Our target is a stretch of the intraflagellar transport protein 122 homolog from the zebra mussel, Dreissena polymorpha. The site we are looking at is made mostly of loops, where tryptophans sit among charged side chains.

Here is the target: MLLCFAVWKCAVSPTGDRLYITDNWHDKLLTLAREGTLLATYTDPALWRPVGLHVTPAGQVLVCGAWSDTVLQVGWKGKSKLATLATREDGVSDPESVYYSSTTSSIIVGQRWDNNILVYRVE

The binder is an antibody Fv, and it starts out like this: VH: QVQLVQSGAEVKKPGSSVKVSCKASGGSFDYDAFHWVRQAPGQGLEWIGRIQPPIGKTNYNQKFKGRATITADKSTSTAYMELSSLRSEDTAVYYCARLYDVGTHRRFYWGQGTLVTVSS VL: QIQLTQSPSSLSASVGDRVTITCSASSSSPLFYWYQQKPGKAPKAWIYYATNLESGVPSRFSGSGSGTDYTLTISSLQPEDFATYYCQQSNPGGDTFGGGTKVEIK

Folding the sequences together gives this model.
Amino acid sequence: MLLCFAVWKCAVSPTGDRLYITDNWHDKLLTLAREGTLLATYTDPALWRPVGLHVTPAGQVLVCGAWSDTVLQVGWKGKSKLATLATREDGVSDPESVYYSSTTSSIIVGQRWDNNILVYRVE
Amino acid sequence: QVQLVQSGAEVKKPGSSVKVSCKASGGSFDYDAFHWVRQAPGQGLEWIGRIQPPIGKTNYNQKFKGRATITADKSTSTAYMELSSLRSEDTAVYYCARLYDVGTHRRFYWGQGTLVTVSS
Amino acid sequence: QIQLTQSPSSLSASVGDRVTITCSASSSSPLFYWYQQKPGKAPKAWIYYATNLESGVPSRFSGSGSGTDYTLTISSLQPEDFATYYCQQSNPGGDTFGGGTKVEIK
């Protein structure tokens, strides 16, 4: 049975063996096993008030920092940052959602205060 | 507009405690964080800690760990900072500051400061 | 915890001088600010997000830098600019202030 914690967002790994949860109030990304065991807790100065969370078909973990104006890629184990994908310098402001489109090789970012979406091509 | 009004000046003896209040008006109390910062006479600004009111999550400068306690009361829109085991070097102006989103950016709004004097 | 090293700690300058103040961070932070403070007053918001002037700040002030190295510049110092300037970072783990730079009349 999939568990979805109601803090802000949850997402399931492609194989269903891991759960990822944004803990907005404690500024954490949590990684759980399918049965609910906590596997990892990720924190970062660049991950403040995490909200948006997306796991790609390849198992990449994307997360928004709403107060840090960032979109990060975290490793599938939930332990390390692999990349900073977009920042305030790229136009990110109060990001709430993130999605990766394999069709366009792009990251799509939704922002809280703006009706427009941001699209970033990933090379 | 966002305003922060702090409690009045205090004179304290070494070894006692002080509790400074910071009443917020304007904006939502439970979304933002409240920070406490002090400035000793002729010295720079020193961060004490903060509280995020919805859950009461606190973070402290290690220097003040064990002596500073930051709390909030949502019903009165007031944050508090208590400093125990006071010493003469704790004489300072104590500021509260609120990180608030003004639409274009997030900025700190500051209270007027509260002078705490520790002397025998 | 992110350390901020602000330099110089003080400087003396004449009206009309170009003044440069630096702030170096031990690692990058999502929020970076500059403040102006005059004696007996609370710090006043001056530059937000490293480079943007707050409303009412004269255009002779500018901020530059990103990542770990930041600069506040006054292109032509005026009498009202004599004050102490502080840098600040803020992140989920907490805040740090630079040690301050006192700008005095020569």

I will mark binder residues HC for the heavy chain and LC for the light chain, so any residue without a prefix is the target's. Numbering is sequential along each chain and follows no antibody scheme. At each step we compare a variant with the best design so far, which I call the parent. All the structures and binding effects are computed rather than measured, and they may be mistaken.

## Step 1: LC P30→M

We begin in CDR-L1 with LC P30→M. The proline rests against W48 and S68, and its backbone makes a hydrogen bond to R88. Predicted binding strength for the methionine variant seems lower than for the parent.

The variant has no reliable placement on the target, so I cannot tell you what methionine touches. A flexible chain may suit this spot less well than a compact ring, but that is a guess. We keep proline.

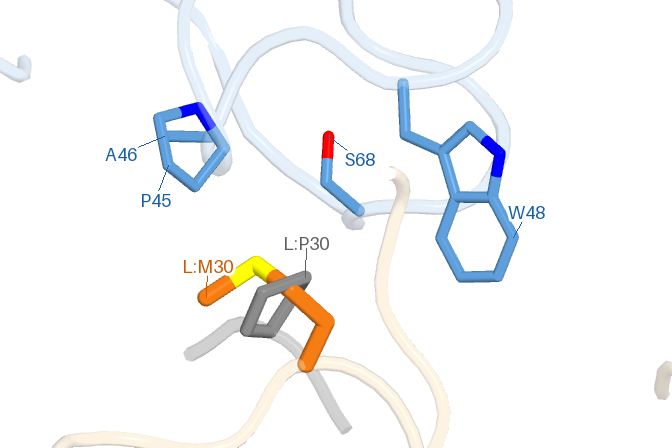
LC P30→M near P45, A46, W48 and S68, with the old side chain in gray, the new one in orange and target residues in blue. Dashes in these pictures mark polar contacts in a single prediction; the text follows the consensus of the predictions, so the two can differ.

## Step 2: HC I55→T

Now to CDR-H2 and HC I55→T, where the isoleucine lies against W25 and H26. Modelled target engagement is reduced relative to the parent.

Again the bound arrangement is uncertain. Threonine keeps the branched shape but is smaller and more polar, so it plausibly covers those two aromatic rings less well. Isoleucine stays.

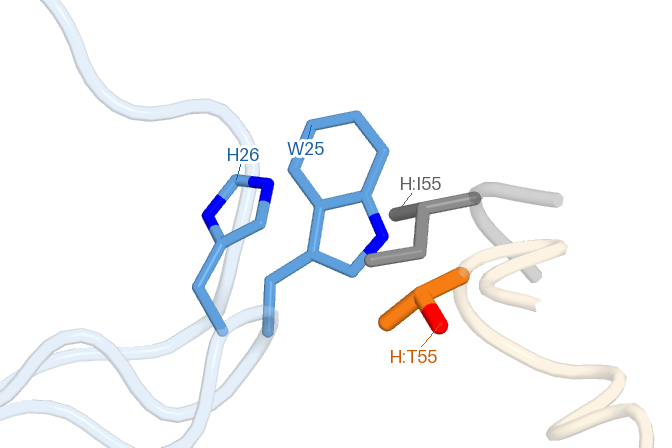
HC I55→T beside target residues W25 and H26.

## Step 3: LC P30→Y

With LC P30→Y we return to the proline that meets W48, S68 and R88. The likely effect is that predicted binding gets neither stronger nor weaker.

Tyrosine keeps S68 and the backbone bond to R88, and trades W48 for P45 and A46. Elsewhere, HC D101 moves away from D94 and meets W113, HC L99 loses W48, and HC R106 comes near the like charge of R112. These gains and losses may cancel. Notice that a large residue can fit here, so size alone does not explain the methionine result. The parent is unchanged.

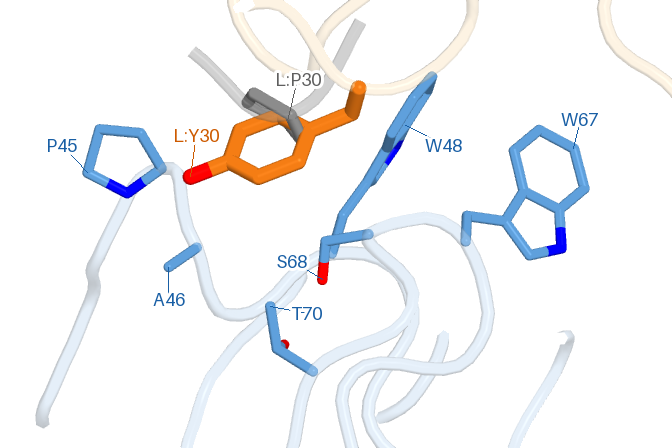
LC P30→Y among target residues P45, A46, W48 and S68.

## Step 4: HC Y31→A

In CDR-H1, HC Y31→A replaces a tyrosine that leans on W67 and bonds to R49 through its backbone. Computed binding for the alanine variant seems weaker than for the parent.

We get no trustworthy picture of this complex. Alanine can still make a backbone hydrogen bond, so I suspect the cost lies in losing the ring against W67. We keep tyrosine.

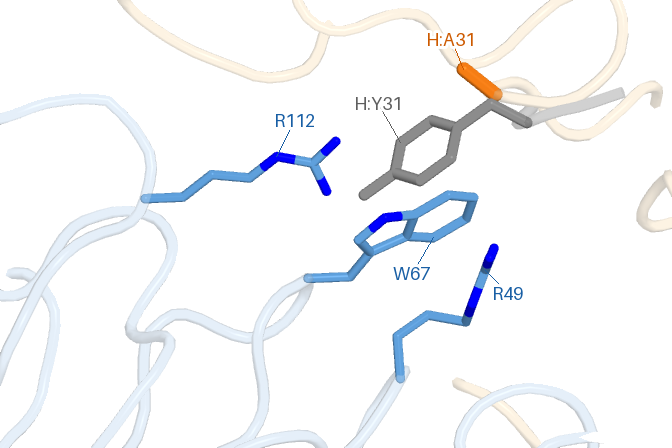
HC Y31→A with target residues R49, W67 and R112.

## Step 5: HC D101→Y

HC D101→Y takes us to CDR-H3, where the aspartate sits close to another negative charge, D94. Predicted engagement of the target is comparable to the parent's.

Tyrosine makes a hydrogen bond to D94 and lies against both D94 and W113. You might expect that to help, and the contacts do not explain why it doesn't. Apparently, removing the like charge is not enough, and this change is not carried forward.

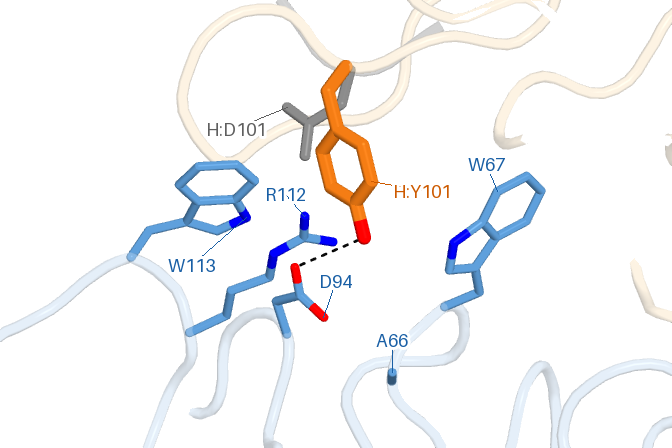
HC D101→Y near target residues W67, D94, R112 and W113.

## Step 6: LC L31→W/LC Y49→W

Here two changes come together, LC L31→W/LC Y49→W. The leucine in CDR-L1 touches W48, and the tyrosine in CDR-L2 lies along R88. The expected effect is that binding gets weaker.

Neither tryptophan can be located with confidence. The larger rings may crowd the interface, but we cannot say which is responsible, and both are dropped.

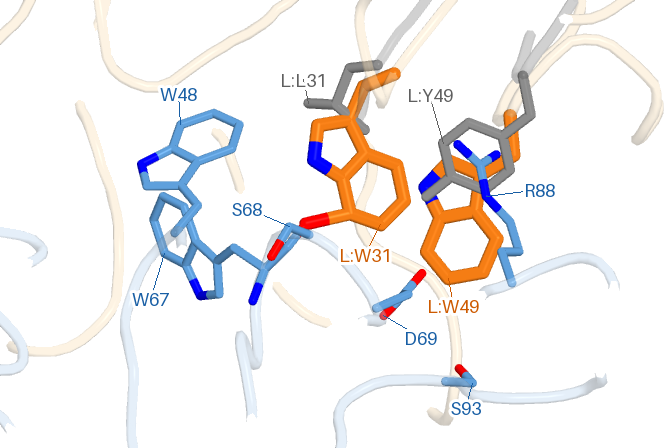
LC L31→W/LC Y49→W with target residues W48, W67, S68, D69 and R88.

## Step 7: LC L31→F

LC L31→F changes only the leucine next to W48. Modelled binding strength for this variant seems lower than for the parent.

The structure is too uncertain to give new contacts. Both variants with an aromatic ring here have lost ground, which suggests that the space beside W48 suits a smaller, aliphatic side chain. Leucine stays.

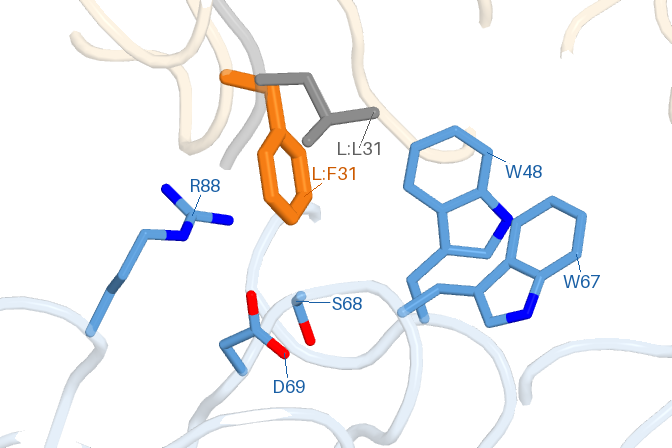
LC L31→F laid onto the parent's pose, near target residues W48, W67, S68 and R88.

## Step 8: HC Q52→E

Back in CDR-H2, HC Q52→E alters a glutamine that only grazes W25, D27 and R49. Computed target engagement improves relative to the parent.

Glutamate has almost the same shape, but it is negatively charged and forms a salt bridge with R49. It also sits near the like charge of D27, so I infer that the attraction outweighs the repulsion. This variant becomes the parent.

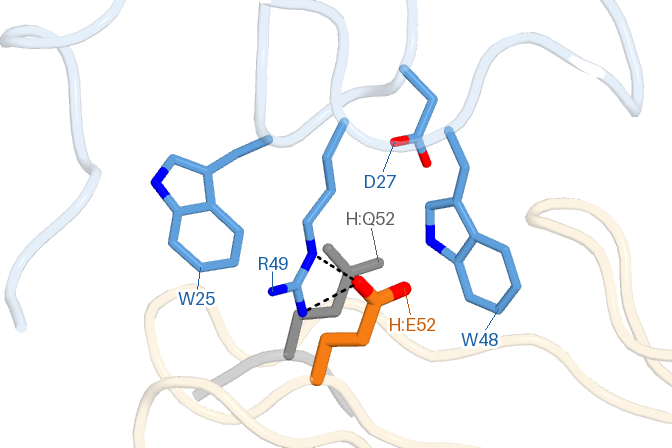
HC Q52→E among target residues W25, D27, W48 and R49.

## Step 9: HC G103→Y

HC G103→Y puts a ring on a CDR-H3 glycine that makes only glancing contact with W113. The predicted effect is that binding gets far weaker.

No dependable bound structure emerges. Glycine takes up little room and allows backbone angles that other residues resist, so tyrosine may collide with the target or distort the loop. We keep glycine.

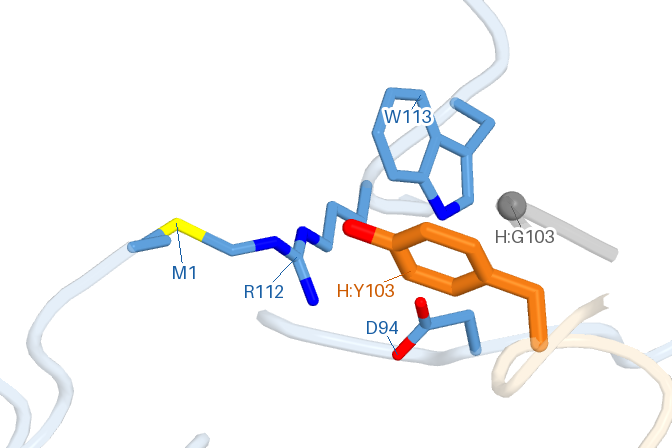
HC G103→Y laid onto the parent's pose, with target residues M1, D94, R112 and W113.

## Step 10: LC N91→Y

In CDR-L3, LC N91→Y replaces an asparagine that rests on P45. Predicted binding strength for the variant seems level with the parent.

Tyrosine also rests on P45 and finds no new partner, so its extra surface appears to go unused. Asparagine remains.

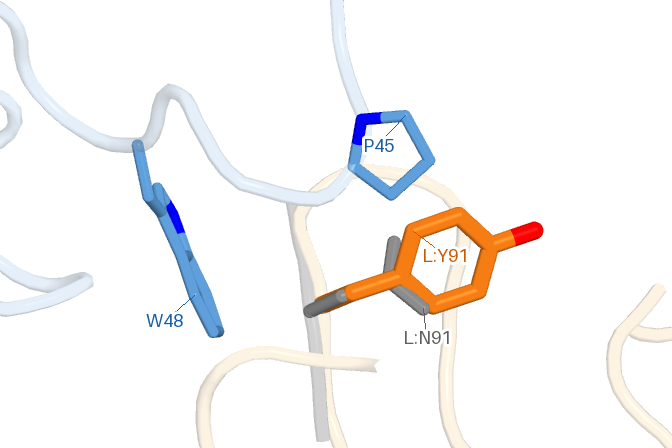
LC N91→Y beside target residues P45 and W48.

## Step 11: HC I55→S

HC I55→S revisits the isoleucine against W25 and H26. Engagement of the target is predicted to be reduced relative to the parent.

Serine still touches W25 but no longer reaches H26. Further away, HC T104 gains a backbone hydrogen bond to S93, while HC L99 loses W48. Taken with the threonine result, this suggests that the position needs more hydrophobic bulk than a small hydroxyl side chain offers. Isoleucine stays again.

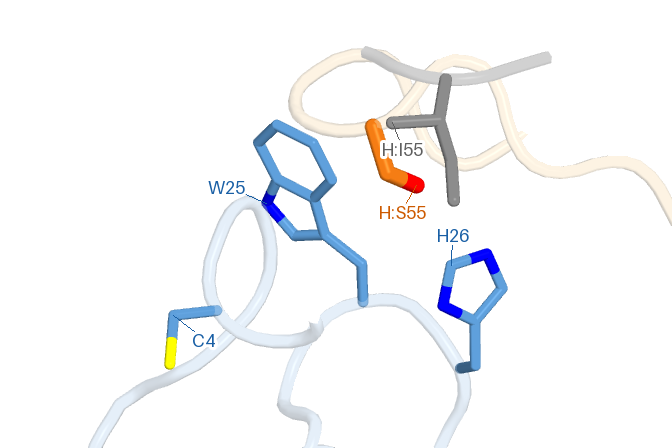
HC I55→S with target residues C4, W25 and H26.

## Step 12: HC P54→E

Next door, HC P54→E replaces a proline that also lies against W25. The likely effect is that modelled binding gets stronger.

Glutamate keeps the W25 contact and shows no new one, so the contacts do not explain the gain. Removing proline may let the loop relax, or the negative charge may suit the site's arginines. We carry it forward alongside HC Q52→E.

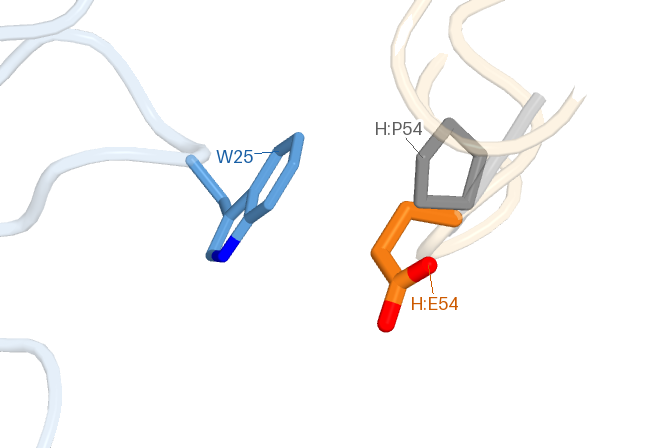
HC P54→E beside target residue W25.

## Step 13: HC S28→T/LC P30→Y

Now we take HC S28→T/LC P30→Y. The serine, in CDR-H1, has no lasting contact with the target. In this parent, the proline touches P45 and S68 and has its backbone bond to R88. Computed binding strength for the pair seems lower than for the parent.

Threonine finds no stable partner either. Tyrosine retains the R88 bond but meets A46 and T70 in place of P45 and S68. It was neutral alone in step 3, but on a different parent, so we cannot assign the loss to either change. Neither is kept.

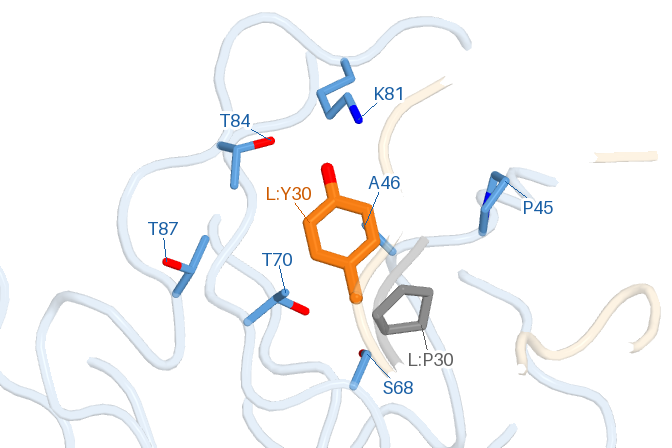
LC P30→Y near target residues P45, A46, S68 and T70.

## Step 14: HC D101→R

HC D101→R brings us back to the aspartate facing the like charge of D94. Predicted target engagement improves over the parent.

Arginine forms a salt bridge with D94, makes a hydrogen bond to S93 and lies against W113. Other contacts shift too. HC Y31 gives up W25 and its backbone bond to R49, and meets W113. HC R50 reaches W48, while HC E52 settles against W67 and leaves the like charge of D27.

Remember that tyrosine here also removed the repulsion and reached W113, with no gain on the earlier parent. That points to the positive charge as the useful feature, though the wider rearrangement may contribute. Arginine joins the parent.

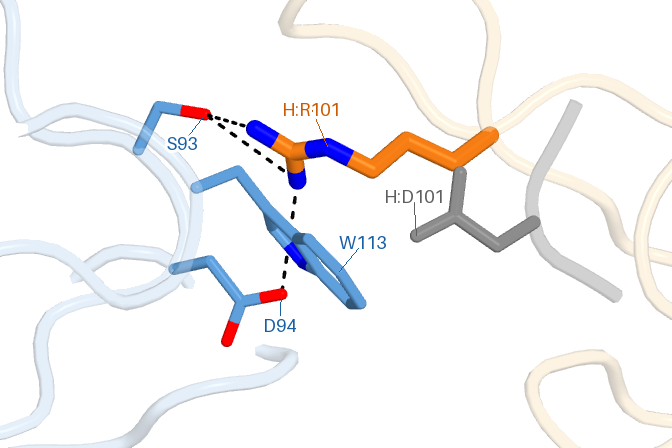
HC D101→R with target residues S93, D94 and W113.

## Step 15: HC G56→V/HC T104→G

HC G56→V/HC T104→G takes a glycine out of CDR-H2 and puts one into CDR-H3. The old glycine just brushes W25, while the threonine touches S93 and bonds to it through the backbone. The expected effect is that binding gets stronger.

HC V56 now makes a backbone hydrogen bond to W25, as does HC I55, and HC K57 bonds to the backbone of N24. HC G104 keeps the bond to S93 but loses the packing. The new bonds suggest a better seated CDR-H2, but neither change is tested alone, so the credit goes to the pair. Both are kept.

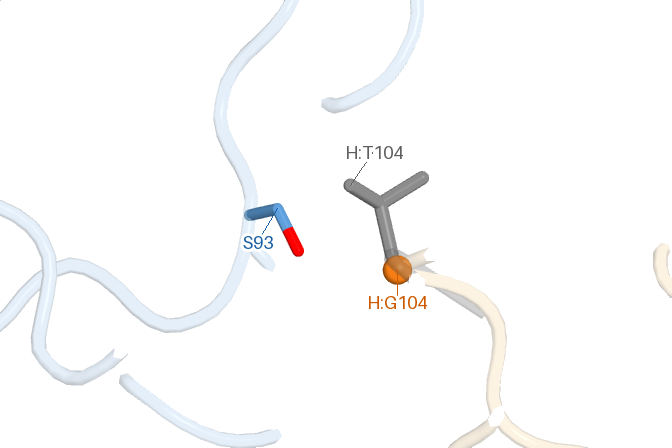
HC T104→G beside target residue S93.

## Putting it together

The best design of the series carries HC Q52→E/HC P54→E/HC G56→V/HC D101→R/HC T104→G, with the light chain unchanged. It is predicted to bind far better than the starting design, and its interface is modelled with confidence.

Here is its sequence: VH: QVQLVQSGAEVKKPGSSVKVSCKASGGSFDYDAFHWVRQAPGQGLEWIGRIEPEIVKTNYNQKFKGRATITADKSTSTAYMELSSLRSEDTAVYYCARLYRVGGHRRFYWGQGTLVTVSS VL: QIQLTQSPSSLSASVGDRVTITCSASSSSPLFYWYQQKPGKAPKAWIYYATNLESGVPSRFSGSGSGTDYTLTISSLQPEDFATYYCQQSNPGGDTFGGGTKVEIK

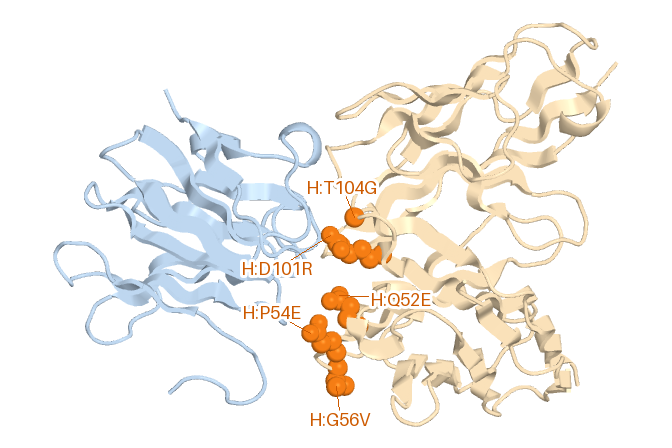
The whole final complex, with the target in pale blue, the binder in pale orange and the side chains that differ from the start as orange spheres.

So what does this target want from a binder? First, the predictions favor matched charges. In the final model, HC E52 pairs with R49, and HC E54 reaches both R49 and R112, salt bridges it did not show when first introduced. On the basic side, HC R101 and HC R106 pair with D94, and HC K57 with D27.

Second, they favor well-fitted cover for the tryptophans. That means a hydrophobic HC I55 on W25, supported by backbone hydrogen bonds from CDR-H2, and an aromatic HC Y31, which ends up against R112 and W113. LC L31, LC S90, LC P92 and HC R50 surround W48, while HC A33, HC E52 and HC R106 meet W67. Alongside these, LC P30 and LC Y49 hold R88.

Finally, the predictions argue against small polar residues at HC 55, alanine at HC 31, methionine at LC 30 and aromatic bulk at LC 31, and most strongly against tyrosine in place of HC G103. A lone tyrosine at LC 30, LC 91 or HC 101 is tolerated but brings no gain. On this surface, they favor complementary charge and a close fit over larger rings.